Student: The target is a putative cysteine synthase from Sinorhizobium fredii.

Target sequence: MLHTTVTQLIGQTPVMSIDVPGRNATLVLKIEKNNPGGSMKDRMARSMVIAALQDGRLPPGGTIVESSSGNTGTGLALAALEFGLRFIAVVDHHAAPDKIRMMRALGAEIRYVEGDFREDEVAVVERQRLAAQLGAQLPGALFMNQSDNPANPEGYTGLVDELVAQLPDGIDAFVGCVGTGGSMTGISQRLKRNNPAVRTIAVEPAGSIVFGKPGHPYYQSGTGTPAGDEVGKVLDYGCIDEGVQVTDTQAFETARYIARRKGLLVGGSTGGAIYKALEFIGAGKLTGTVVTTVADGGEKYLGTIFDEEWMAKRRLLDPAIAAQLDGWLFGKARAA

Starting minibinder sequence: SPEELFRQAWKYLLMGRFEEALKRLEEVVKENPDHPRALYNIALVHFWQGNTEKSIETFERAIEVDPSNVLYWAWLAFLLYRTGRPEEARKVLEEGLQRFPESERLKELLERLKKE

Structure prediction before any mutation:
Amino acid sequence: MLHTTVTQLIGQTPVMSIDVPGRNATLVLKIEKNNPGGSMKDRMARSMVIAALQDGRLPPGGTIVESSSGNTGTGLALAALEFGLRFIAVVDHHAAPDKIRMMRALGAEIRYVEGDFREDEVAVVERQRLAAQLGAQLPGALFMNQSDNPANPEGYTGLVDELVAQLPDGIDAFVGCVGTGGSMTGISQRLKRNNPAVRTIAVEPAGSIVFGKPGHPYYQSGTGTPAGDEVGKVLDYGCIDEGVQVTDTQAFETARYIARRKGLLVGGSTGGAIYKALEFIGAGKLTGTVVTTVADGGEKYLGTIFDEEWMAKRRLLDPAIAAQLDGWLFGKARAA
Amino acid sequence: SPEELFRQAWKYLLMGRFEEALKRLEEVVKENPDHPRALYNIALVHFWQGNTEKSIETFERAIEVDPSNVLYWAWLAFLLYRTGRPEEARKVLEEGLQRFPESERLKELLERLKKE
Repeated sequence: MLHTTVTQLIGQTPVMSIDVPGRNATLVLKIEKNNPGGSMKDRMARSMVIAALQDGRLPPGGTIVESSSGNTGTGLALAALEFGLRFIAVVDHHAAPDKIRMMRALGAEIRYVEGDFREDEVAVVERQRLAAQLGAQLPGALFMNQSDNPANPEGYTGLVDELVAQLPDGIDAFVGCVGTGGSMTGISQRLKRNNPAVRTIAVEPAGSIVFGKPGHPYYQSGTGTPAGDEVGKVLDYGCIDEGVQVTDTQAFETARYIARRKGLLVGGSTGGAIYKALEFIGAGKLTGTVVTTVADGGEKYLGTIFDEEWMAKRRLLDPAIAAQLDGWLFGKARAA
Repeated sequence: SPEELFRQAWKYLLMGRFEEALKRLEEVVKENPDHPRALYNIALVHFWQGNTEKSIETFERAIEVDPSNVLYWAWLAFLLYRTGRPEEARKVLEEGLQRFPESERLKELLERLKKE
């Protein structure tokens, strides 16, 4: 199809399968890194902007504001450019320079919060406070407020419609990461509306507080709810059958494993979701068609997850993870 | 029903499925060709699909049918400016401000045009 705008290129992403011999399961990866902004957040960013423009909360030529130094910020920058809006991204000084450069290339204005934050700590509360303040004080401005915006989860209903069309034999489980709860909620609610028996498993970083575990720092970006922050109000716990934690080591070593074994560069949160999906399959807890998303690409993590020195300095390397993954994928059959 | 058609259109809009949304909105206009809310959303969909000239024409019709909605004036002026027709945009804003003299939305757009 010949499209005339970049926002029309959002969605219609491919799927890729990984058969799991001996477990009567197929792991299906929805390749959301193929969106024009590089992540699944393009869907929710478009949805939030369209909703605000359509109902008049955001005037033509207005200003959107959001707390994000990551994929949401990139998605909003793209949407703002396409819909003729200004975008102010509120970030902290730990934001990756390439992520800032990407938002600037799409026309975003960058505002930094002040504060003394550790390397493995993010200033989410301070960023959200400033974003809300700017949305309230600047004329024609609106804080998108992704954590409490119903257009966030609604932006993912198209993803599920695509999956249903791509997988006509059905979907038995969805394993997804939970940050604000937008994608986990939007995908899980829609899947269960189609088939109430579908299993939905939410994956959070170890140290995230979404499912009531004690908070501690973690390196996984774009996922989880850190200590001191509130769980996103858009999260519907009722549509989630099980919440589980994944360590940084498990997530990042899995991303590295998938790159080497499948040629697919995935981000850290995707590594976590794949790890848990394969663990459940390997334990016999999931069979049939098990879906997860490749929420973003590994290209954004070349200086971290895919940098041996970065991983080693943080004691995140564990060669036993690859052996564990081999065991789940191939049972007792091993490449030797 | 027209209310159900609007609800369906709105859900498609949020998914970026503009053709499906337009189909529902056009059914409303088939029953009532001068329905201002349907015309407004049709104009937005045309803009978002890159059909800017048809969007402008549809906003002009929406204003003719219901001149009391300041949002239609703001959108028309914005689109005229964005497409290189700043004198027409100014005229729309000035006419809009005669009707809505306290509209901060129209005032802000007019000030932006003066600076550029």

Tutor: All structures here are computer models, and every effect on binding is predicted from them rather than measured.

Student: What happens when the binder takes Trp10 to Tyr and Leu71 to Val?

Tutor: This mutant is expected to enhance affinity, and it becomes the parent sequence. In helix 1, Tyr10 lies against target Gln54 as tryptophan did, and binder Asn41 now packs there too. In helix 5, the shorter Val71 only grazes target Gly56, where leucine rested. Neither edit can be credited alone.

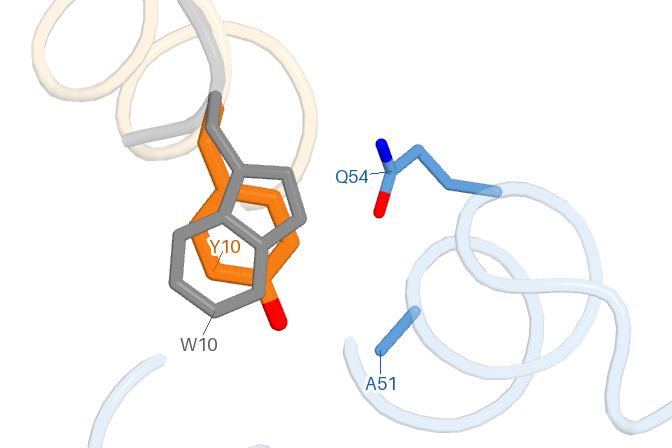
Trp10 to Tyr beside target Ala51 and Gln54, with the old side chain gray, the new one orange and target residues blue. Throughout, dashed lines are the polar contacts of just the one model drawn; the discussion ignores those that don't recur across predictions.

Student: What about Leu44 to Phe with Val71 to Leu?

Tutor: Affinity is expected to stay about the same, so the parent sequence stands. In helix 3, Phe44 presses against target Leu53 and Gln54, which leucine only brushed, while Leu71 skims target Gly56 as valine did. The ring's fuller contact brings no evident benefit.

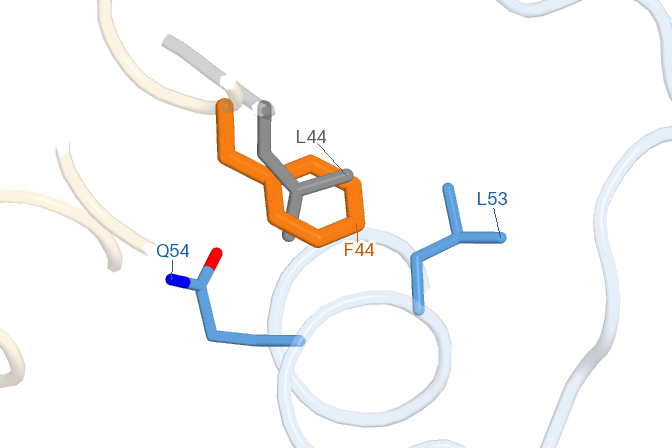
Leu44 to Phe, with target Leu53 and Gln54.

Student: And Arg105 to Met alone?

Tutor: Predicted affinity hardly moves, and the edit is dropped. Either side chain reaches from helix 7 to target Pro59, suggesting that this contact needs a long, flexible chain more than a charge.

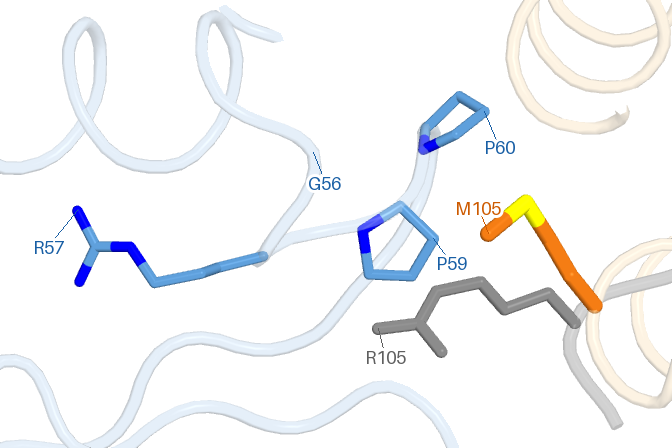
Arg105 to Met near target Gly56, Arg57, Pro59 and Pro60.

Student: How does Arg7 to Gln fare with Val71 to Leu?

Tutor: The pair is expected to enhance affinity slightly, and both edits enter the parent sequence. Binder position 7 has no stable contact either way, while Leu71 brushes target Pro60 as well as Gly56. Elsewhere, binder Phe47 and Phe78 settle against target Phe83 and Gly84, respectively, which may account for the small gain.

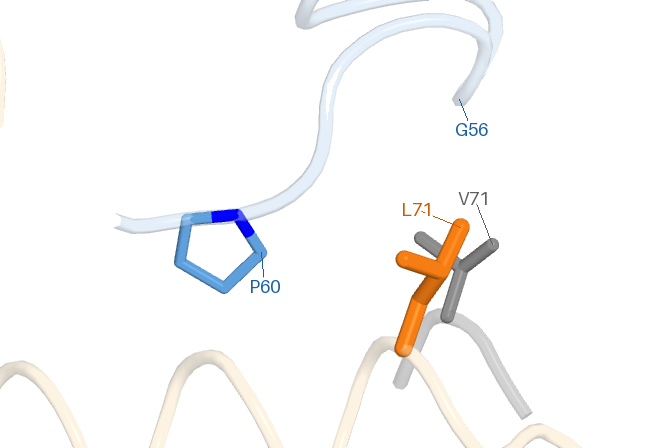
Val71 to Leu beside target Gly56 and Pro60.

Student: What do Gln7 to Arg and Ala74 to Gly do?

Tutor: They are expected to leave affinity roughly unchanged, and neither is kept. Arg7 stays clear of the target. Ala74, in helix 5, rests its methyl group on target Pro60, which glycine hardly reaches, so that small contact seems dispensable.

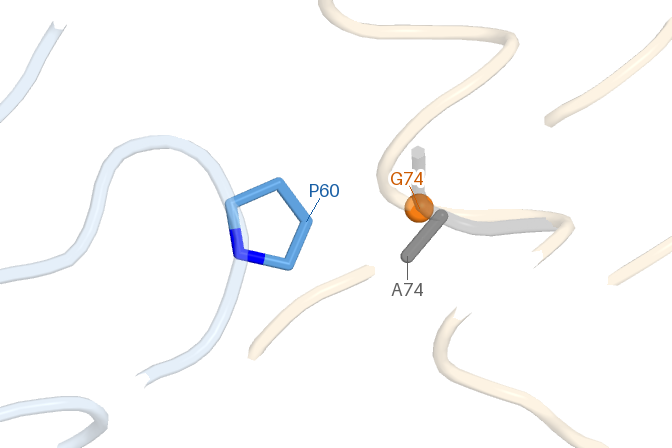
Ala74 to Gly next to target Pro60.

Student: And Gln7 to Arg with Leu44 to Ile?

Tutor: This mutant is expected to reduce affinity and is set aside. Arg7 again makes no lasting contact, and Ile44 loses leucine's light touch on target Leu53 and Gln54. Isoleucine branches close to the backbone, so it may fail to reach a surface accessible to both leucine and phenylalanine, though its effect is not isolated.

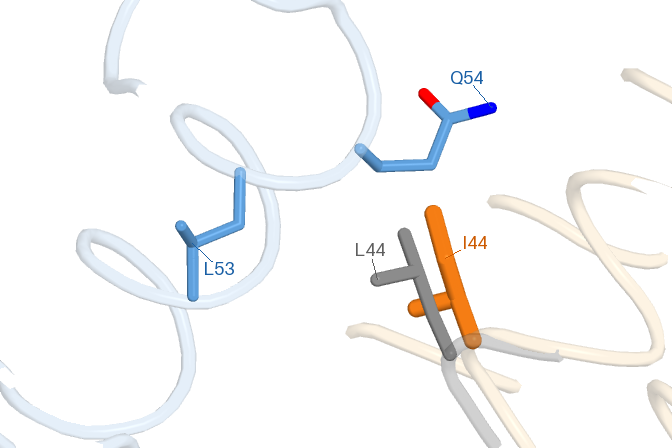
Leu44 to Ile, with target Leu53 and Gln54.

Student: What if Gln7 to Arg comes with Phe47 to Met?

Tutor: Little change in affinity is expected, and the parent sequence stays. Arg7 remains off the interface, and Met47, in helix 3, gives up the ring contact with target Phe83. Binder Lys11 and Leu14 gain contacts with target Glu154 and Ile50, respectively, perhaps offsetting this and other losses.

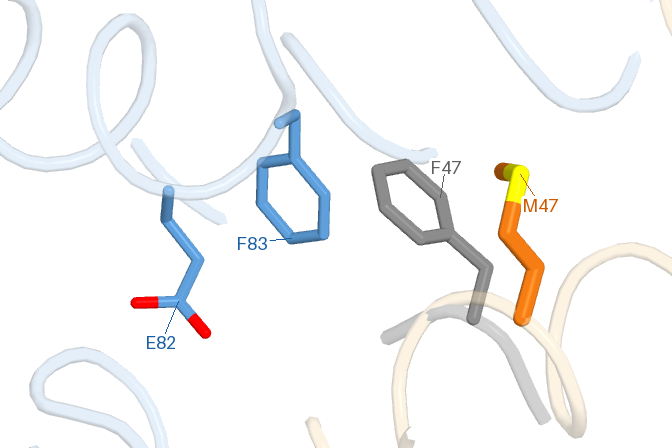
Phe47 to Met near target Glu82 and Phe83.

Student: How about Gln7 to Arg with Thr58 to Leu?

Tutor: These are expected to enhance affinity slightly, and both are carried forward. Neither position contacts the target steadily, before or after. Elsewhere, binder Leu14 meets target Ile50, binder Glu108 meets target Pro139, and binder Tyr40 hydrogen bonds to the backbone of target Gln54. The contacts do not reveal how the edits would cause this.

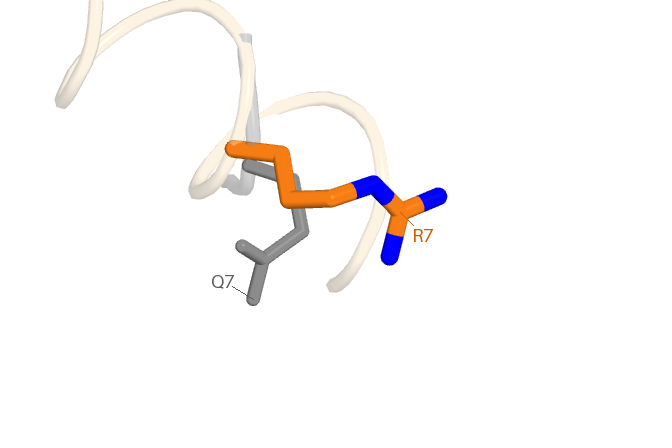
Gln7 to Arg, with no target residue close enough to draw.

Student: What comes of Arg7 to Lys and Leu58 to Thr?

Tutor: Expected affinity is much the same, so the parent sequence keeps Arg7 and Leu58. Both positions remain away from the target, and the contacts are unaltered.

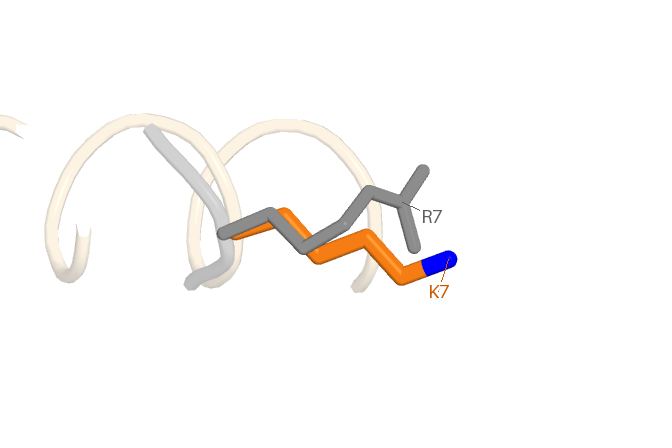
Arg7 to Lys, with no target residue near enough to show.

Student: And Phe6 to Leu with Leu58 to Thr?

Tutor: No real shift in affinity is expected, and the mutant is not kept. Neither phenylalanine nor leucine at binder position 6 engages the target, nor does either residue at 58, in helix 4.

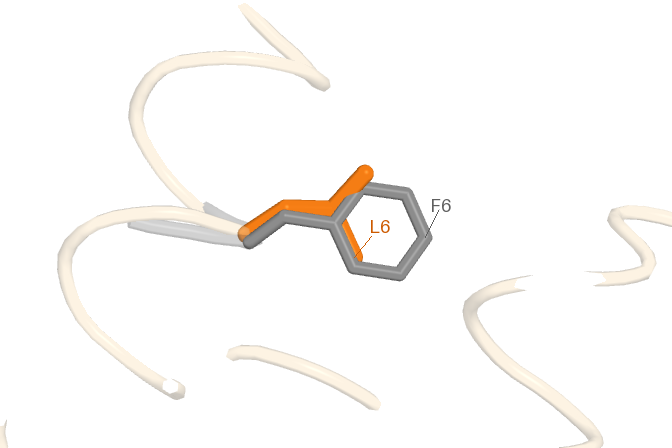
Phe6 to Leu, with no target residue within drawing range.

Student: What about Phe47 to Trp with Leu58 to Thr?

Tutor: This mutant is expected to enhance affinity and becomes the parent sequence. Trp47 sits against target Phe83 as phenylalanine did, while Thr58 makes no contact. Binder Arg105 gains a hydrogen bond to the backbone of target Pro60, although binder Tyr40 and Asn41 lose theirs to target Gln54. Since the previous two mutants carry Thr58 without benefit, the likelier contributor is the broader indole ring, which may cover target Phe83 better.

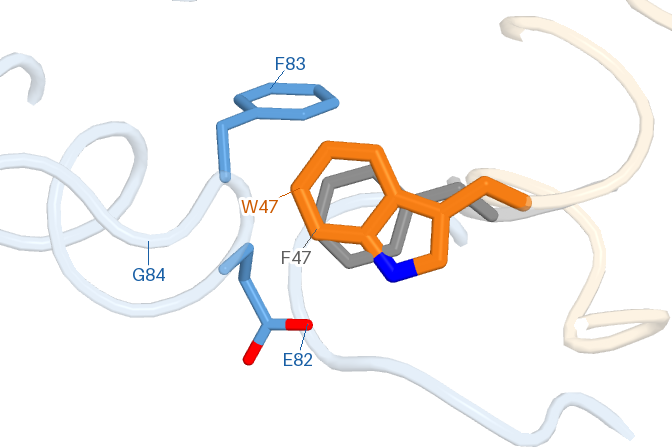
Phe47 to Trp beside target Glu82, Phe83 and Gly84.

Student: What happens with Trp47 to Phe and Leu71 to Arg?

Tutor: Together they are expected to reduce affinity slightly, so both are dropped. Phe47 still touches target Phe83. Arg71 keeps leucine's contact with target Gly56, but trades the one with target Pro59 for a hydrogen bond to the backbone of target Asp55. The cost could lie in that trade or in the smaller ring.

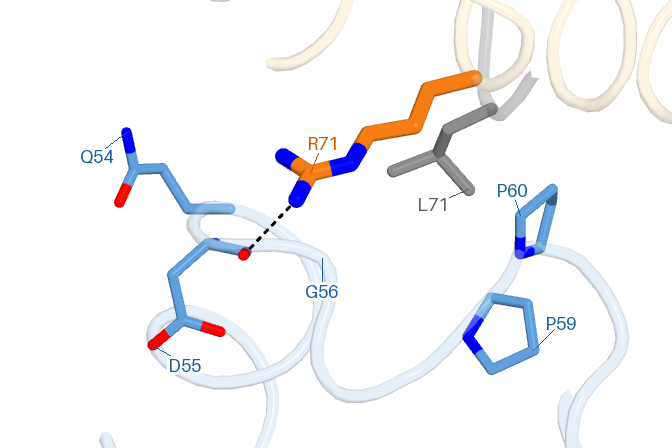
Leu71 to Arg among target Gln54, Asp55, Gly56, Pro59 and Pro60.

Student: And Leu109 to Tyr alone?

Tutor: Affinity is expected to hold steady, and the parent sequence keeps leucine, which has no stable contact. Tyrosine reaches from helix 7 to lie against target Pro60 and hydrogen bond to its backbone. However, binder Arg105 and Arg112 lose their bonds to the same target loop, so gains and losses may cancel.

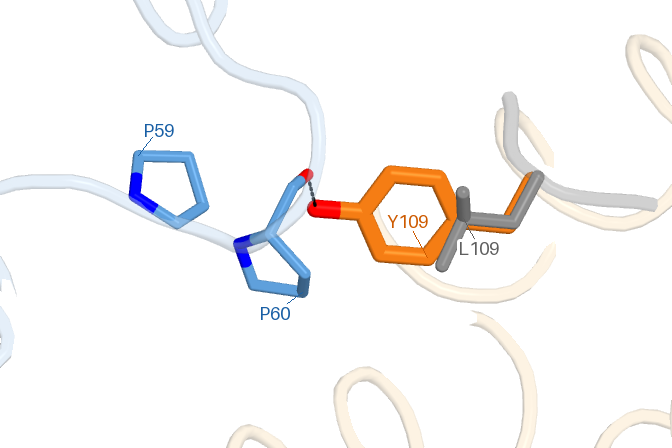
Leu109 to Tyr near target Pro59 and Pro60.

Student: What about Lys23 to Glu, Lys30 to Gln and Trp47 to Phe together?

Tutor: That combination is expected to reduce affinity and is discarded. Positions 23 and 30, in helix 2, stay off the target, while Phe47 meets target Phe83 with a smaller ring. Binder Leu71 loses contact with target Pro59, and binder Arg105 its bond to target Pro60. This fits a preference for Trp47, but the binder also becomes more negative, which could matter too.

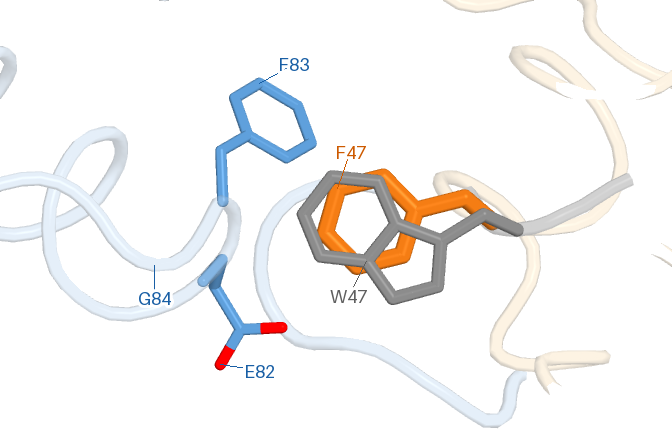
Trp47 to Phe beside target Glu82, Phe83 and Gly84.

Student: How do Trp48 to Phe and Phe78 to Trp fare?

Tutor: They are expected to enhance affinity, and both join the parent sequence. In helix 3, Phe48 covers the same hydrophobic patch as tryptophan: target Ile50, Leu53 and Phe83. In helix 5, Trp78 keeps the contacts with target Pro60 and Gly61 and adds Gly84. Binder Tyr40 and Asn41 also regain their hydrogen bonds to target Gln54. The smaller ring may sit more comfortably in the patch, while the larger spreads over backbone left exposed by the glycines, but their contributions cannot be separated.

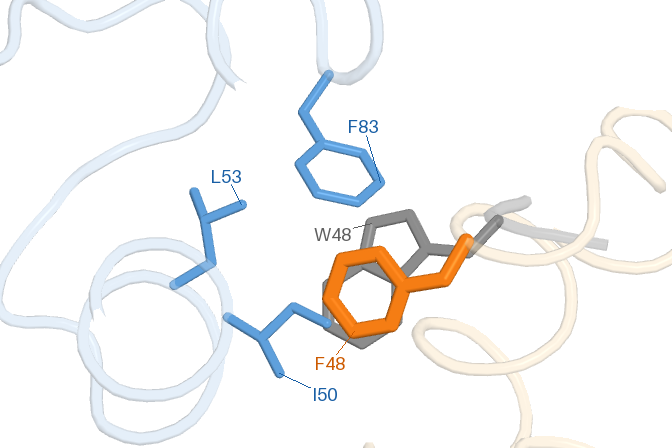
Trp48 to Phe against target Ile50, Leu53 and Phe83.

Student: What does Lys11 to Arg do?

Tutor: It is expected to make little difference to affinity and is not adopted. Lys11, in helix 1, has no steady partner. Arginine comes near target Arg190 and Arg193, whose like charges offer it no salt bridge.

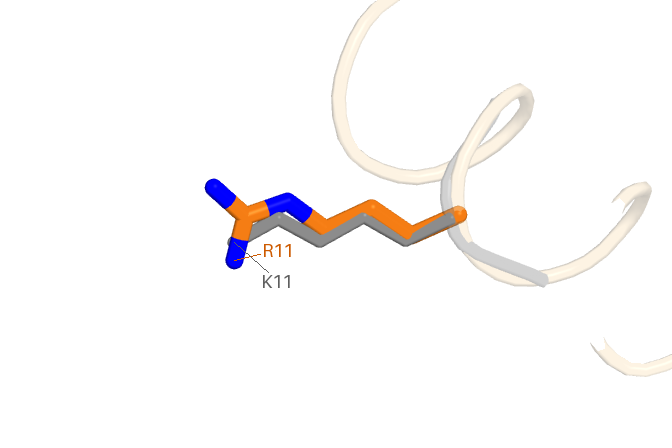
Lys11 to Arg, with no target residue drawn.

Student: And Trp47 to Phe, Phe48 to Trp and Trp78 to Tyr?

Tutor: This mutant is expected to reduce affinity greatly, so the parent sequence stands. Phe47 loses hold of target Phe83, while Trp48 still contacts target Ile50, Leu53 and Phe83. Tyr78 stays on target Pro60 and Gly61, but hydrogen bonds to the backbone of Gly84 instead of packing there. Binder Tyr40 and Gln49 lose hydrogen bonds to target Gln54 and Thr4, respectively. All three edited positions remain aromatic, so the size and placement of the rings probably matter.

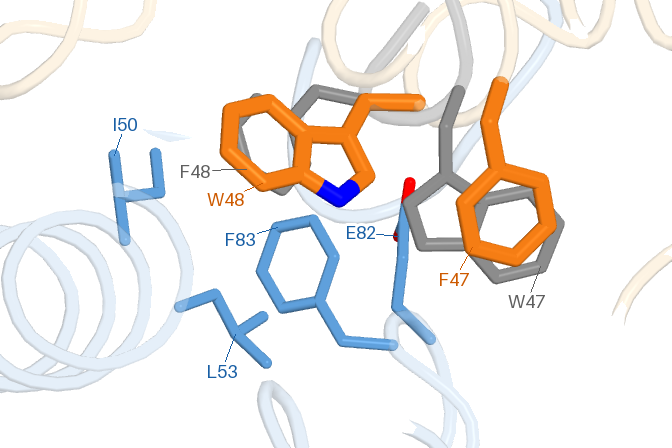
Phe48 to Trp and Trp47 to Phe, with target Ile50, Leu53, Glu82 and Phe83.

Student: What about Met15 to Arg?

Tutor: Expected affinity is about unchanged, and methionine stays. In helix 1, both residues hydrogen bond through their backbone to target Arg46 and lie against target Thr157 and Gly158. Arginine adds salt bridges to target Glu154 and Asp161 and a hydrogen bond to Thr157, but also approaches the positive target Arg190. That repulsion, and the cost of stripping water from charged groups, may cancel the benefit.

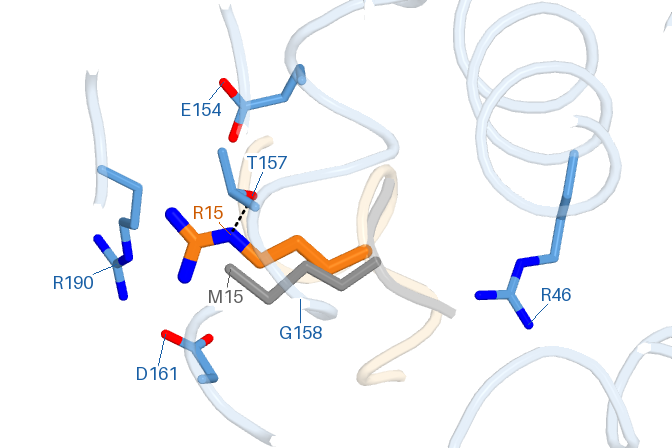
Met15 to Arg among target Arg46, Glu154, Thr157, Gly158, Asp161 and Arg190.

Student: Which design comes out best overall?

Tutor: The mutant that introduces Trp48 to Phe and Phe78 to Trp, which also carries Trp10 to Tyr and Phe47 to Trp. Binder positions 7, 58 and 71 are back to their starting residues. Its modelled interface is confident, and the four edits together are expected to enhance affinity greatly over the start.

Final sequence: SPEELFRQAYKYLLMGRFEEALKRLEEVVKENPDHPRALYNIALVHWFQGNTEKSIETFERAIEVDPSNVLYWAWLAWLLYRTGRPEEARKVLEEGLQRFPESERLKELLERLKKE

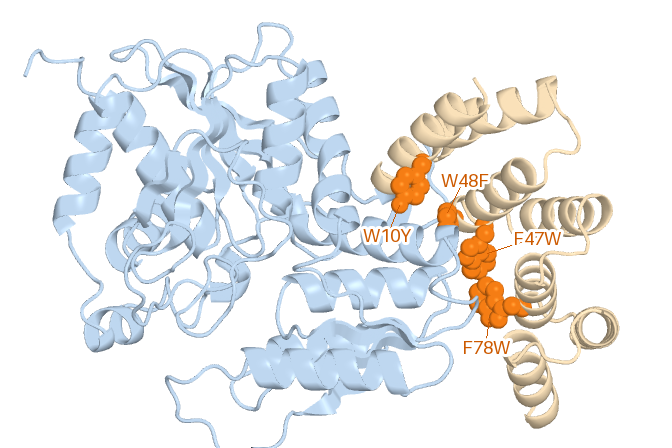
The final complex, with the target pale blue, the binder pale orange and side chains that differ from the start as orange spheres.

Student: So what does this target want from a binder?

Tutor: The predictions favor a particular arrangement of aromatic rings: binder Trp47 on target Phe83, the smaller Phe48 on target Ile50, Leu53 and Phe83, and Trp78 across target Pro60, Gly61 and Gly84. The evidence comes from combined edits, so it supports the set more firmly than any one member. Around them, nonpolar binder Leu14 and Phe18 cover target Ile50, and binder Trp75 spans target Leu53 and Pro60.

The favored design also surrounds target Gln54, with packing from binder Tyr10 and Leu44 and hydrogen bonds from binder Tyr40 and Asn41. Binder Met15 and Gln49 bond through their backbones to target Arg46 and Thr4, and binder Arg17 pairs with target Asp161.

The predictions disfavor the mutants with isoleucine at binder position 44 or with Trp47 returned to phenylalanine, above all alongside Trp48 and Tyr78. Extra salt bridges or hydrogen bonds bring no expected gain in affinity where they come with a nearby like charge or displace existing bonds.